# Side-chain requirements of a nanobody against a reductoisomerase N-terminal domain

A surface that sets glutamates beside lysines, aromatic rings and exposed backbone poses a mixed chemical problem: a binder must accommodate both signs of charge while satisfying the polar groups it shields from water. The site studied here, on the 1-deoxy-D-xylulose 5-phosphate reductoisomerase N-terminal domain-containing protein of a Chloroflexota bacterium, was of this kind.

Target sequence: MVIKKKGLAILGSTGSIGTQTLDIVRSFPNNFKVIGLAANNNIACLKNQIEEFSPKSISFNPSSPNKHFLKHFSYSNILMEDMVKDPDVDIVIAATNGCSSLKPIIEAINSKKKNWSCK

Starting nanobody: QVQLVESGGGVVQTGDSLMLSCTVSGHISDNARLGWFRQTPRKQREFVAAINWKRDNTIYGNSVKGRFTVSRDNAKNMVYLRMNSLKPEDTAVYFCAVLERPGLSVYNPNNFDYWGQGTQVTVSS

In silico complex, binder last:
């Protein structure tokens, strides 16, 4: 049996914790993969993340003035609630409110939590 | 079983253009990405460009951005690399590769599942 990579849904992927989480994925490609990326208004950063990682799903603010940057990617904008229900998602990183440390992500991985949120 | 065959390599002069082709045999996922890498002796493989198999997003390495264009023709199971304004520094063996799994960075050659045998490009001064 091959050890399966852990699938991540990253809510707030363009913020500090979200970008640090993606650095972990780059550093540990045998352990993690990105299933979902969710951002609000930083569509330019989300675009770059989509180009690098090609996640299964994305979520963003449908009222964002910059959503046209994603027009040619053929993604549907899904709800974050639906993204996290995907059976490929093993861990949800809820990084929407200003955490600036990798330590909570490492602790969530080590404790086998399915959900982690910034406090 | 996926097989990749590169073609179109050769010897050209500085400033020339050249187009490489990669023929894909076998089934690959709709979410797959096709990448081009290049390698010189004693160096690690360098990321050149990638394109999604079914989505039209592309990504380029910094050293080739603005000069190279990756494209695909799904009807022919082909991926192309058009190389313009070639320099001696572009001399390398060019490889086509497939990354089937979503969520992994295209920059890391170790993430790619299938590789072609490579085609030599030599750019003379």
């Amino acid at each position: 049996m091959v050890i399966k990579k852990k699938g991540l849904a990253i809510l707030g992927s363009t913020g500090s914790i979200g970008t640090q989480t993606l650095d972990i994925v780059r550093s540990f490609p045998n352990n993690f993969k990105v299933i979902g990326l969710a951002a609000n208004n930083n569509i330019a950063c989300l675009k770059n993340q989509i180009e690098e990682f090609s996640p299964k799903s994305i979520s963003f603010n449908p009222s964002s003035p910059n959503k046209h940057f994603l027009k040619h990617f053929s993604y549907s904008n899904i709800l974050m609630e639906d993204m996290v229900k995907d059976p490929d998602v093993d861990i949800v990183i809820a990084a929407t409110n200003g955490c600036s440390s990798l330590k909570p992500i490492i602790e969530a991985i080590n404790s086998k939590k399915k959900n982690w949120s910034c406090k | 079983q996926v097989q990749l065959v590169e073609s179109g390599g050769g010897v050209v002069q500085t400033g020339d253009s050249l187009m490489l082709s990669c023929t894909v045999s076998g089934h690959i996922s709709d979410n797959a990405r096709l990448g081009w890498f290049r390698q010189t002796p004693r160096k690690q493989r360098e990321f050149v460009a990638a394109i999604n198999w079914k989505r039209d997003n592309t990504i380029y390495g910094n050293s080739v951005k603005g000069r190279f264009t990756v494209s695909r023709d799904n009807a022919k199971n082909m991926v192309y690399l058009r190389m313009n304004s070639l320099k001696p520094e572009d001399t390398a063996v060019y490889f086509c590769a497939v990354l089937e799994r979503p969520g992994l960075s295209v920059y890391n050659p170790n993430n790619f599942d299938y590789w072609g045998q490579g085609t030599q490009v030599t750019v003379s001064s």

Numbering is sequential along each chain and follows no antibody scheme. All structures were computed, and the consequence of each edit was deduced from the predicted interface rather than measured.

In the starting design, the first incumbent, CDR3 lay against target residues K5, K33, V34, E52 and F53. CDR2 reached the target's E51, S54, P55, F73 and Y75, while R33 of CDR1 hydrogen-bonded to the backbone of target E52 and F53.

## 1. R55G

The CDR2 edit R55G was predicted to be severely damaging. The arginine had hydrogen-bonded to the backbone of target P55 and to Y75, against which it also rested. Glycine offers no side chain for these contacts, which may explain why the mutant could not be placed reliably.

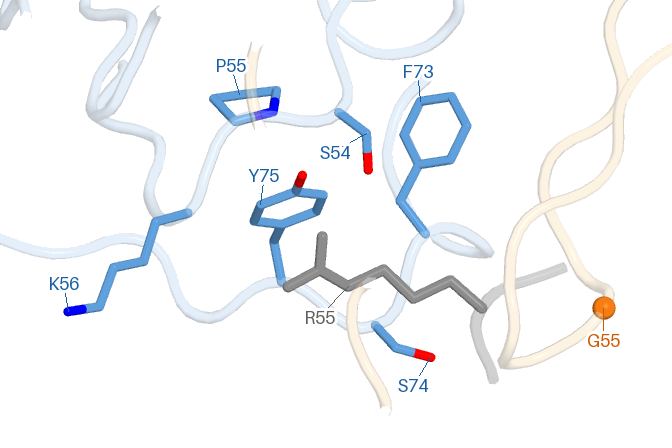
R55G superposed on the earlier pose near target P55 and Y75, with the old side chain gray, the new residue orange and target residues blue. The close-ups each come from a single predicted structure, whose polar contacts are dashed; the discussion ignores those that don't recur across predictions.

## 2. S105D

In CDR3, S105D ranked far lower than the incumbent. Serine had hydrogen-bonded to target E52 and nestled against E52 and F53, whereas the mutant had no dependable binding geometry. Replacing a hydrogen-bond donor with a carboxylate probably introduced repulsion beside the glutamate.

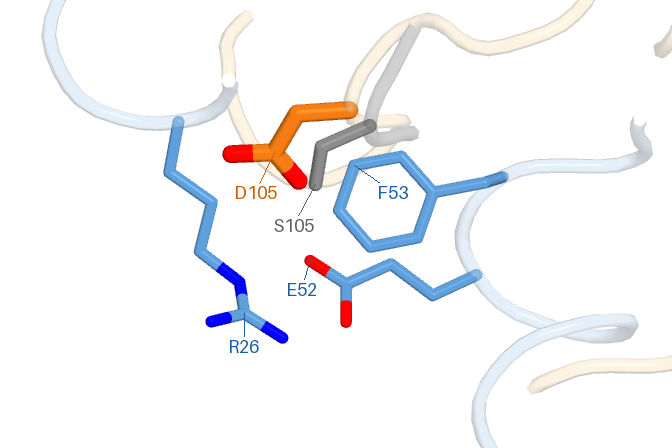
S105D overlaid on the earlier pose, with target R26, E52 and F53.

## 3. S105P

Proline at the same position, S105P, was predicted to diminish binding sharply. No convincing complex emerged. Proline lacks the hydroxyl that engaged target E52, and its ring may also have distorted the loop.

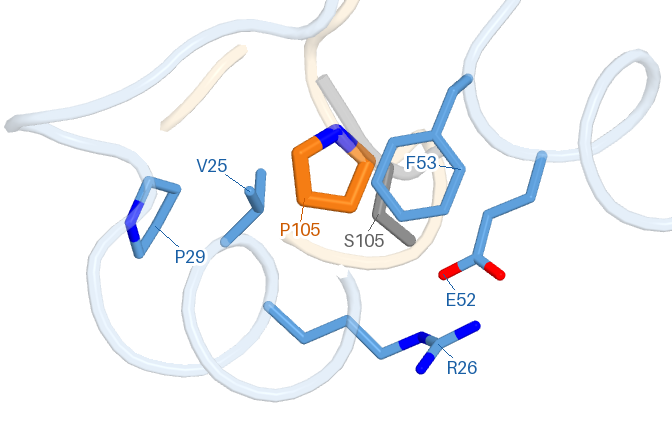
S105P beside target R26, P29, E52 and F53.

## 4. L104G

The CDR3 edit L104G was predicted to be advantageous, and this mutant became the incumbent. Leucine had leaned on target K5 and K33; glycine only grazed E52 and F53, but the binder's V106 gained packing against E52. Removing bulk may have let the loop settle more comfortably on the target helix.

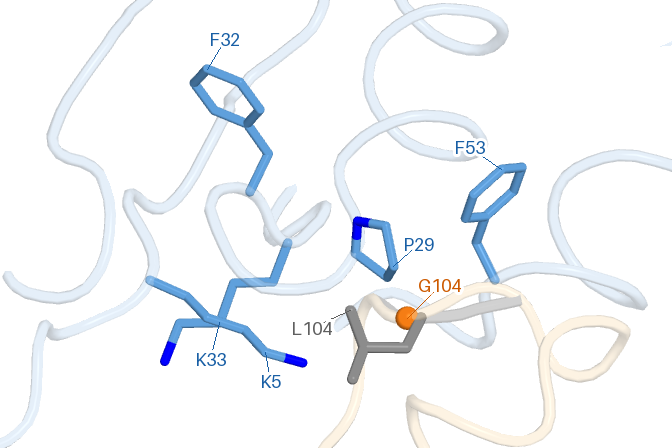
L104G with target K5, K33 and F53.

## 5. S105N

Built on the new incumbent, S105N ranked much lower. Serine's contacts with target E52 and F53 gave way to an uncertain placement. Asparagine is neutral and can donate hydrogen bonds, so size and geometry probably mattered here as well as charge.

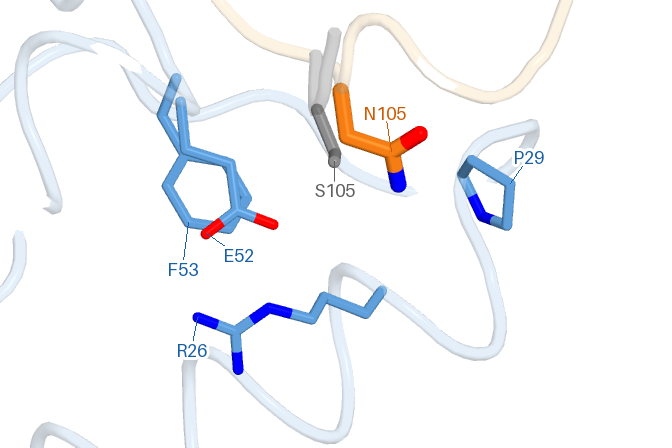
S105N among target R26, P29, E52 and F53.

## 6. Y107N

Y107N, further along CDR3, was predicted to be highly damaging. Tyrosine had lain against target E52, and the shorter asparagine may have been unable to cover that surface. The mutant's orientation remained unresolved.

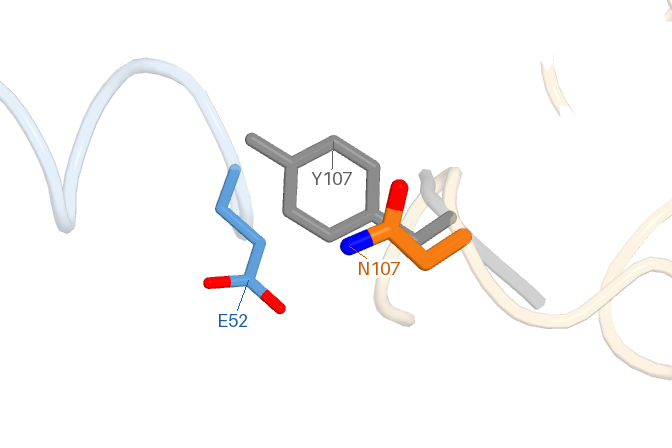
Y107N mapped onto the earlier pose beside target E52.

## 7. Y107H

The Y107H mutant also ranked far lower. Although histidine is aromatic, no reliable complex was obtained, suggesting that a ring alone could not replace tyrosine against target E52.

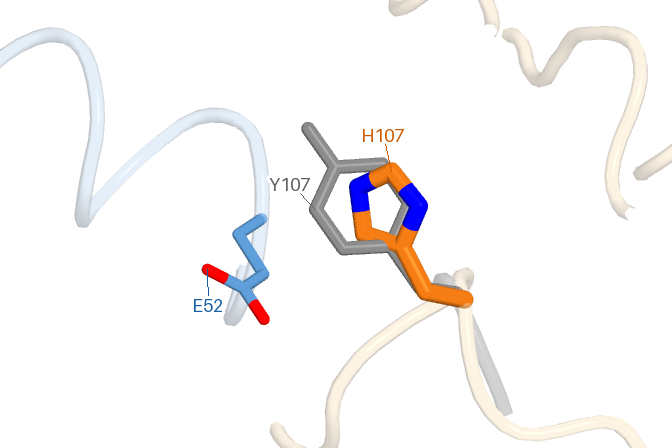
Y107H and target E52, shown in the earlier pose.

## 8. G103Y

G103Y was predicted to diminish binding greatly. In the incumbent, this CDR3 glycine made main-chain hydrogen bonds with the backbone of target V34, F53 and S54. So close an approach probably left no room for a ring, and the mutant found no well-defined position.

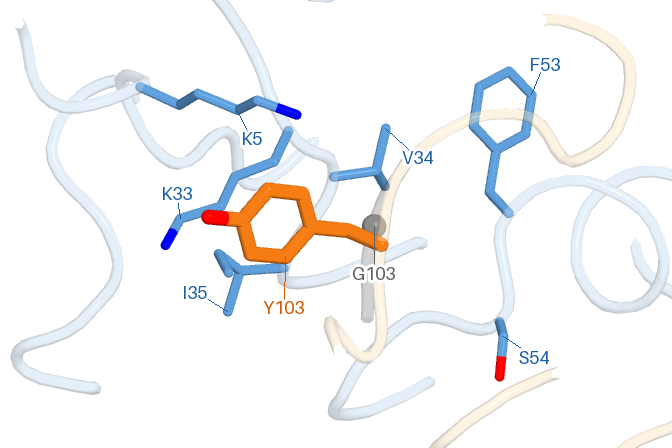
G103Y superposed on the earlier pose near target V34, F53 and S54.

## 9. G103Q

The more flexible glutamine of G103Q was likewise predicted to be very damaging. No trustworthy arrangement replaced glycine's pairing with the target backbone. Both results suggested a need for glycine's small size or its unusual backbone angles.

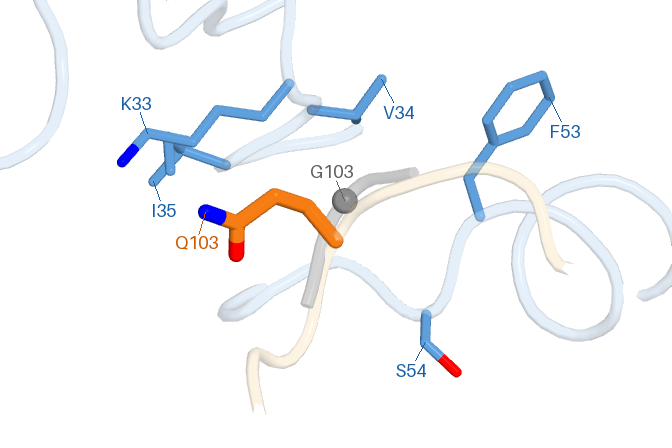
G103Q with target K33, V34, F53 and S54.

## 10. R101E

The CDR3 charge reversal R101E was predicted to boost binding substantially and joined L104G in the incumbent. Arginine, close to the like-charged target K5 in the starting design, had no persistent contact by this stage. Glutamate formed a salt bridge with target K33. Complementing this basic patch apparently outweighed the loss of the hydrogen bond between binder R55 and target Y75.

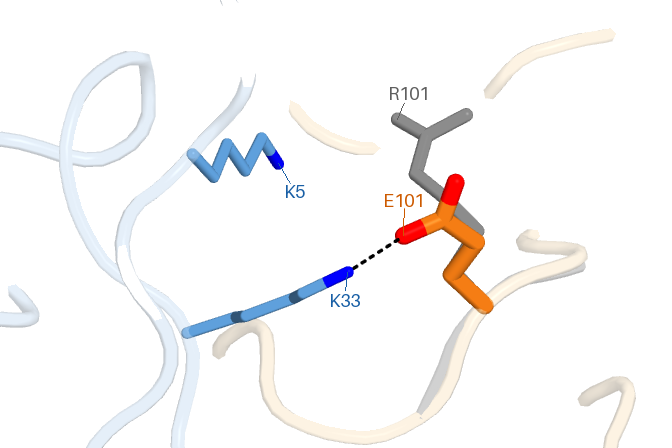
R101E beside target K5 and K33.

## 11. S105T

S105T was predicted to be tolerated, ranking about level with the incumbent, which was retained. Threonine preserved the hydrogen bond to target E52 and the packing against E52 and F53. It also reached target R26, and binder P102 met target P55, without evident benefit. Of the replacements tried here, only threonine kept a hydroxyl, pointing to that group as the important feature.

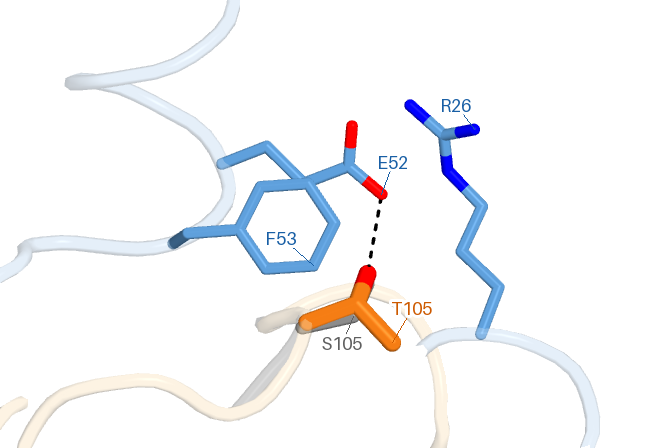
S105T with target R26, E52 and F53.

## 12. V106A

In CDR3, V106A ranked higher and was carried forward. Alanine gave up valine's packing against target E52 but kept the main-chain hydrogen bond to it. Meanwhile, binder R33 exchanged a hydrogen bond to the backbone of target F53 for one to that of E51. Position 106 thus seemed to act through its backbone, with the smaller side chain perhaps allowing a useful adjustment.

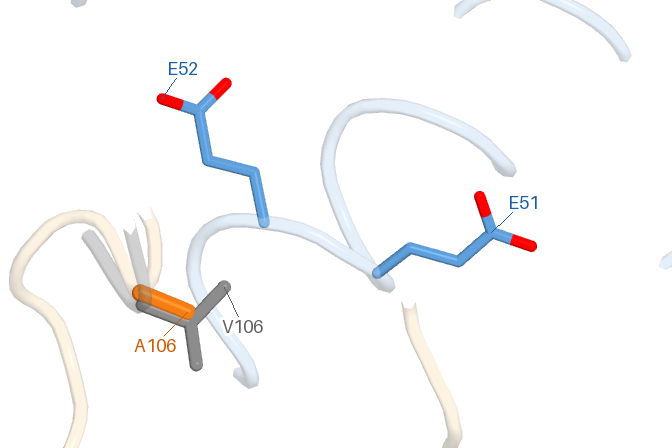
V106A next to target E51 and E52.

## 13. N52G

The CDR2 edit N52G was predicted to diminish binding. It removed the asparagine's hydrogen bond to target S54, leaving no lasting contact at that position. Binder R33 switched back from target E51 to F53, and binder R55 left F73 to hydrogen-bond with Y75 and the P55 backbone. The asparagine may therefore have helped to position its neighbours.

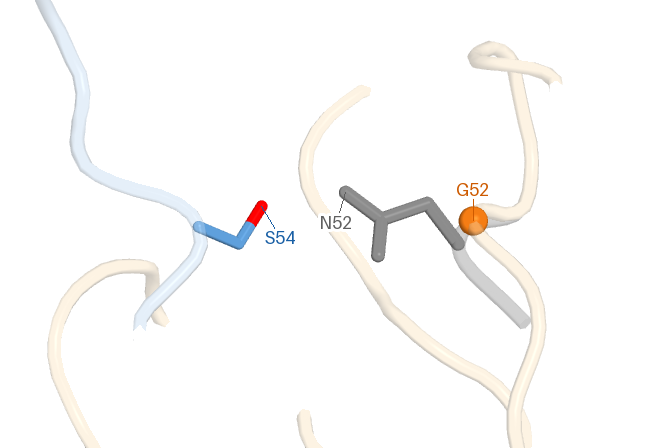
N52G and target S54.

## 14. Y107R

Y107R left the ranking essentially unchanged and was not adopted. Arginine only brushed target E52, where tyrosine had packed. Its length or positive charge might explain why it fared better than asparagine or histidine, but the contacts did not settle this, and those edits were made on an earlier incumbent.

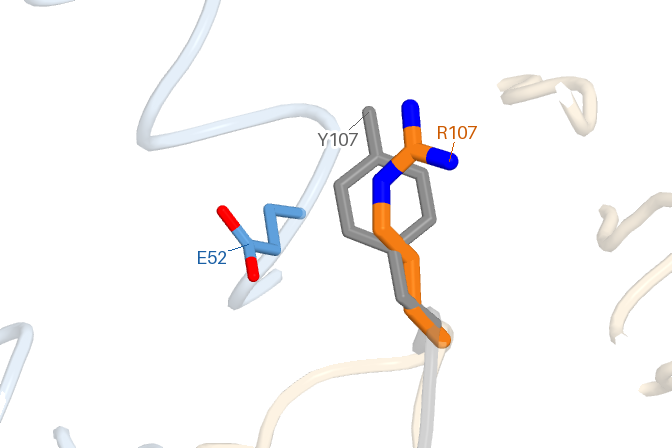
Y107R alongside target E52.

## 15. R55K

The charge-conserving edit R55K ranked lower than the incumbent. Arginine had hydrogen-bonded to the backbone of target F73 and rested on F73 and Y75. Lysine made only marginal contact with Y75, and binder D56 lost its contact with target H72. The flat guanidinium group apparently supplied more than charge.

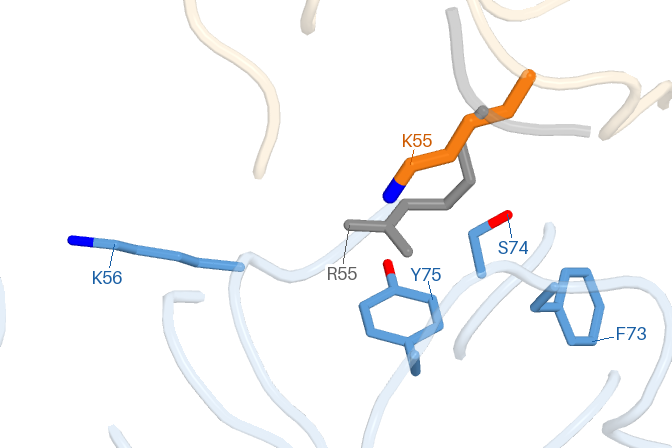
R55K near target K56, F73, S74 and Y75.

## The final design and the target's preferences

The best design combined R101E, L104G and V106A. It ranked far higher than the starting nanobody, and its interface was predicted with confidence.

Final sequence: QVQLVESGGGVVQTGDSLMLSCTVSGHISDNARLGWFRQTPRKQREFVAAINWKRDNTIYGNSVKGRFTVSRDNAKNMVYLRMNSLKPEDTAVYFCAVLEEPGGSAYNPNNFDYWGQGTQVTVSS

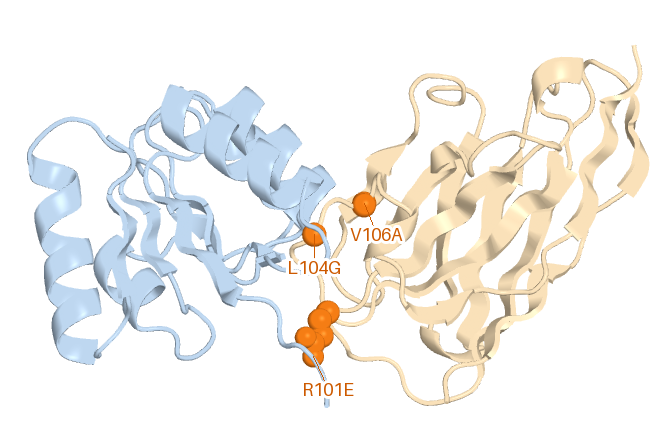
The final complex, with the target pale blue, the binder pale orange and the edits R101E, L104G and V106A as orange spheres.

The predictions favored a compact CDR3 whose main chain paired with target V34, E52 and F53. In the binder, this meant glycine at 103, small residues at 104 and 106, and serine or threonine at 105 to hydrogen-bond with target E52. Glutamate at 101 complemented target K33, and either tyrosine or arginine served at 107. In CDR2, they favored asparagine at 52 for target S54 and arginine at 55 for target F73 and Y75. Binder R33 also engaged the target backbone but was never varied.

The predictions argued against bulk at binder position 103, arginine at 101, aspartate, asparagine or proline at 105, asparagine or histidine at 107, and shorter side chains at 52 and 55.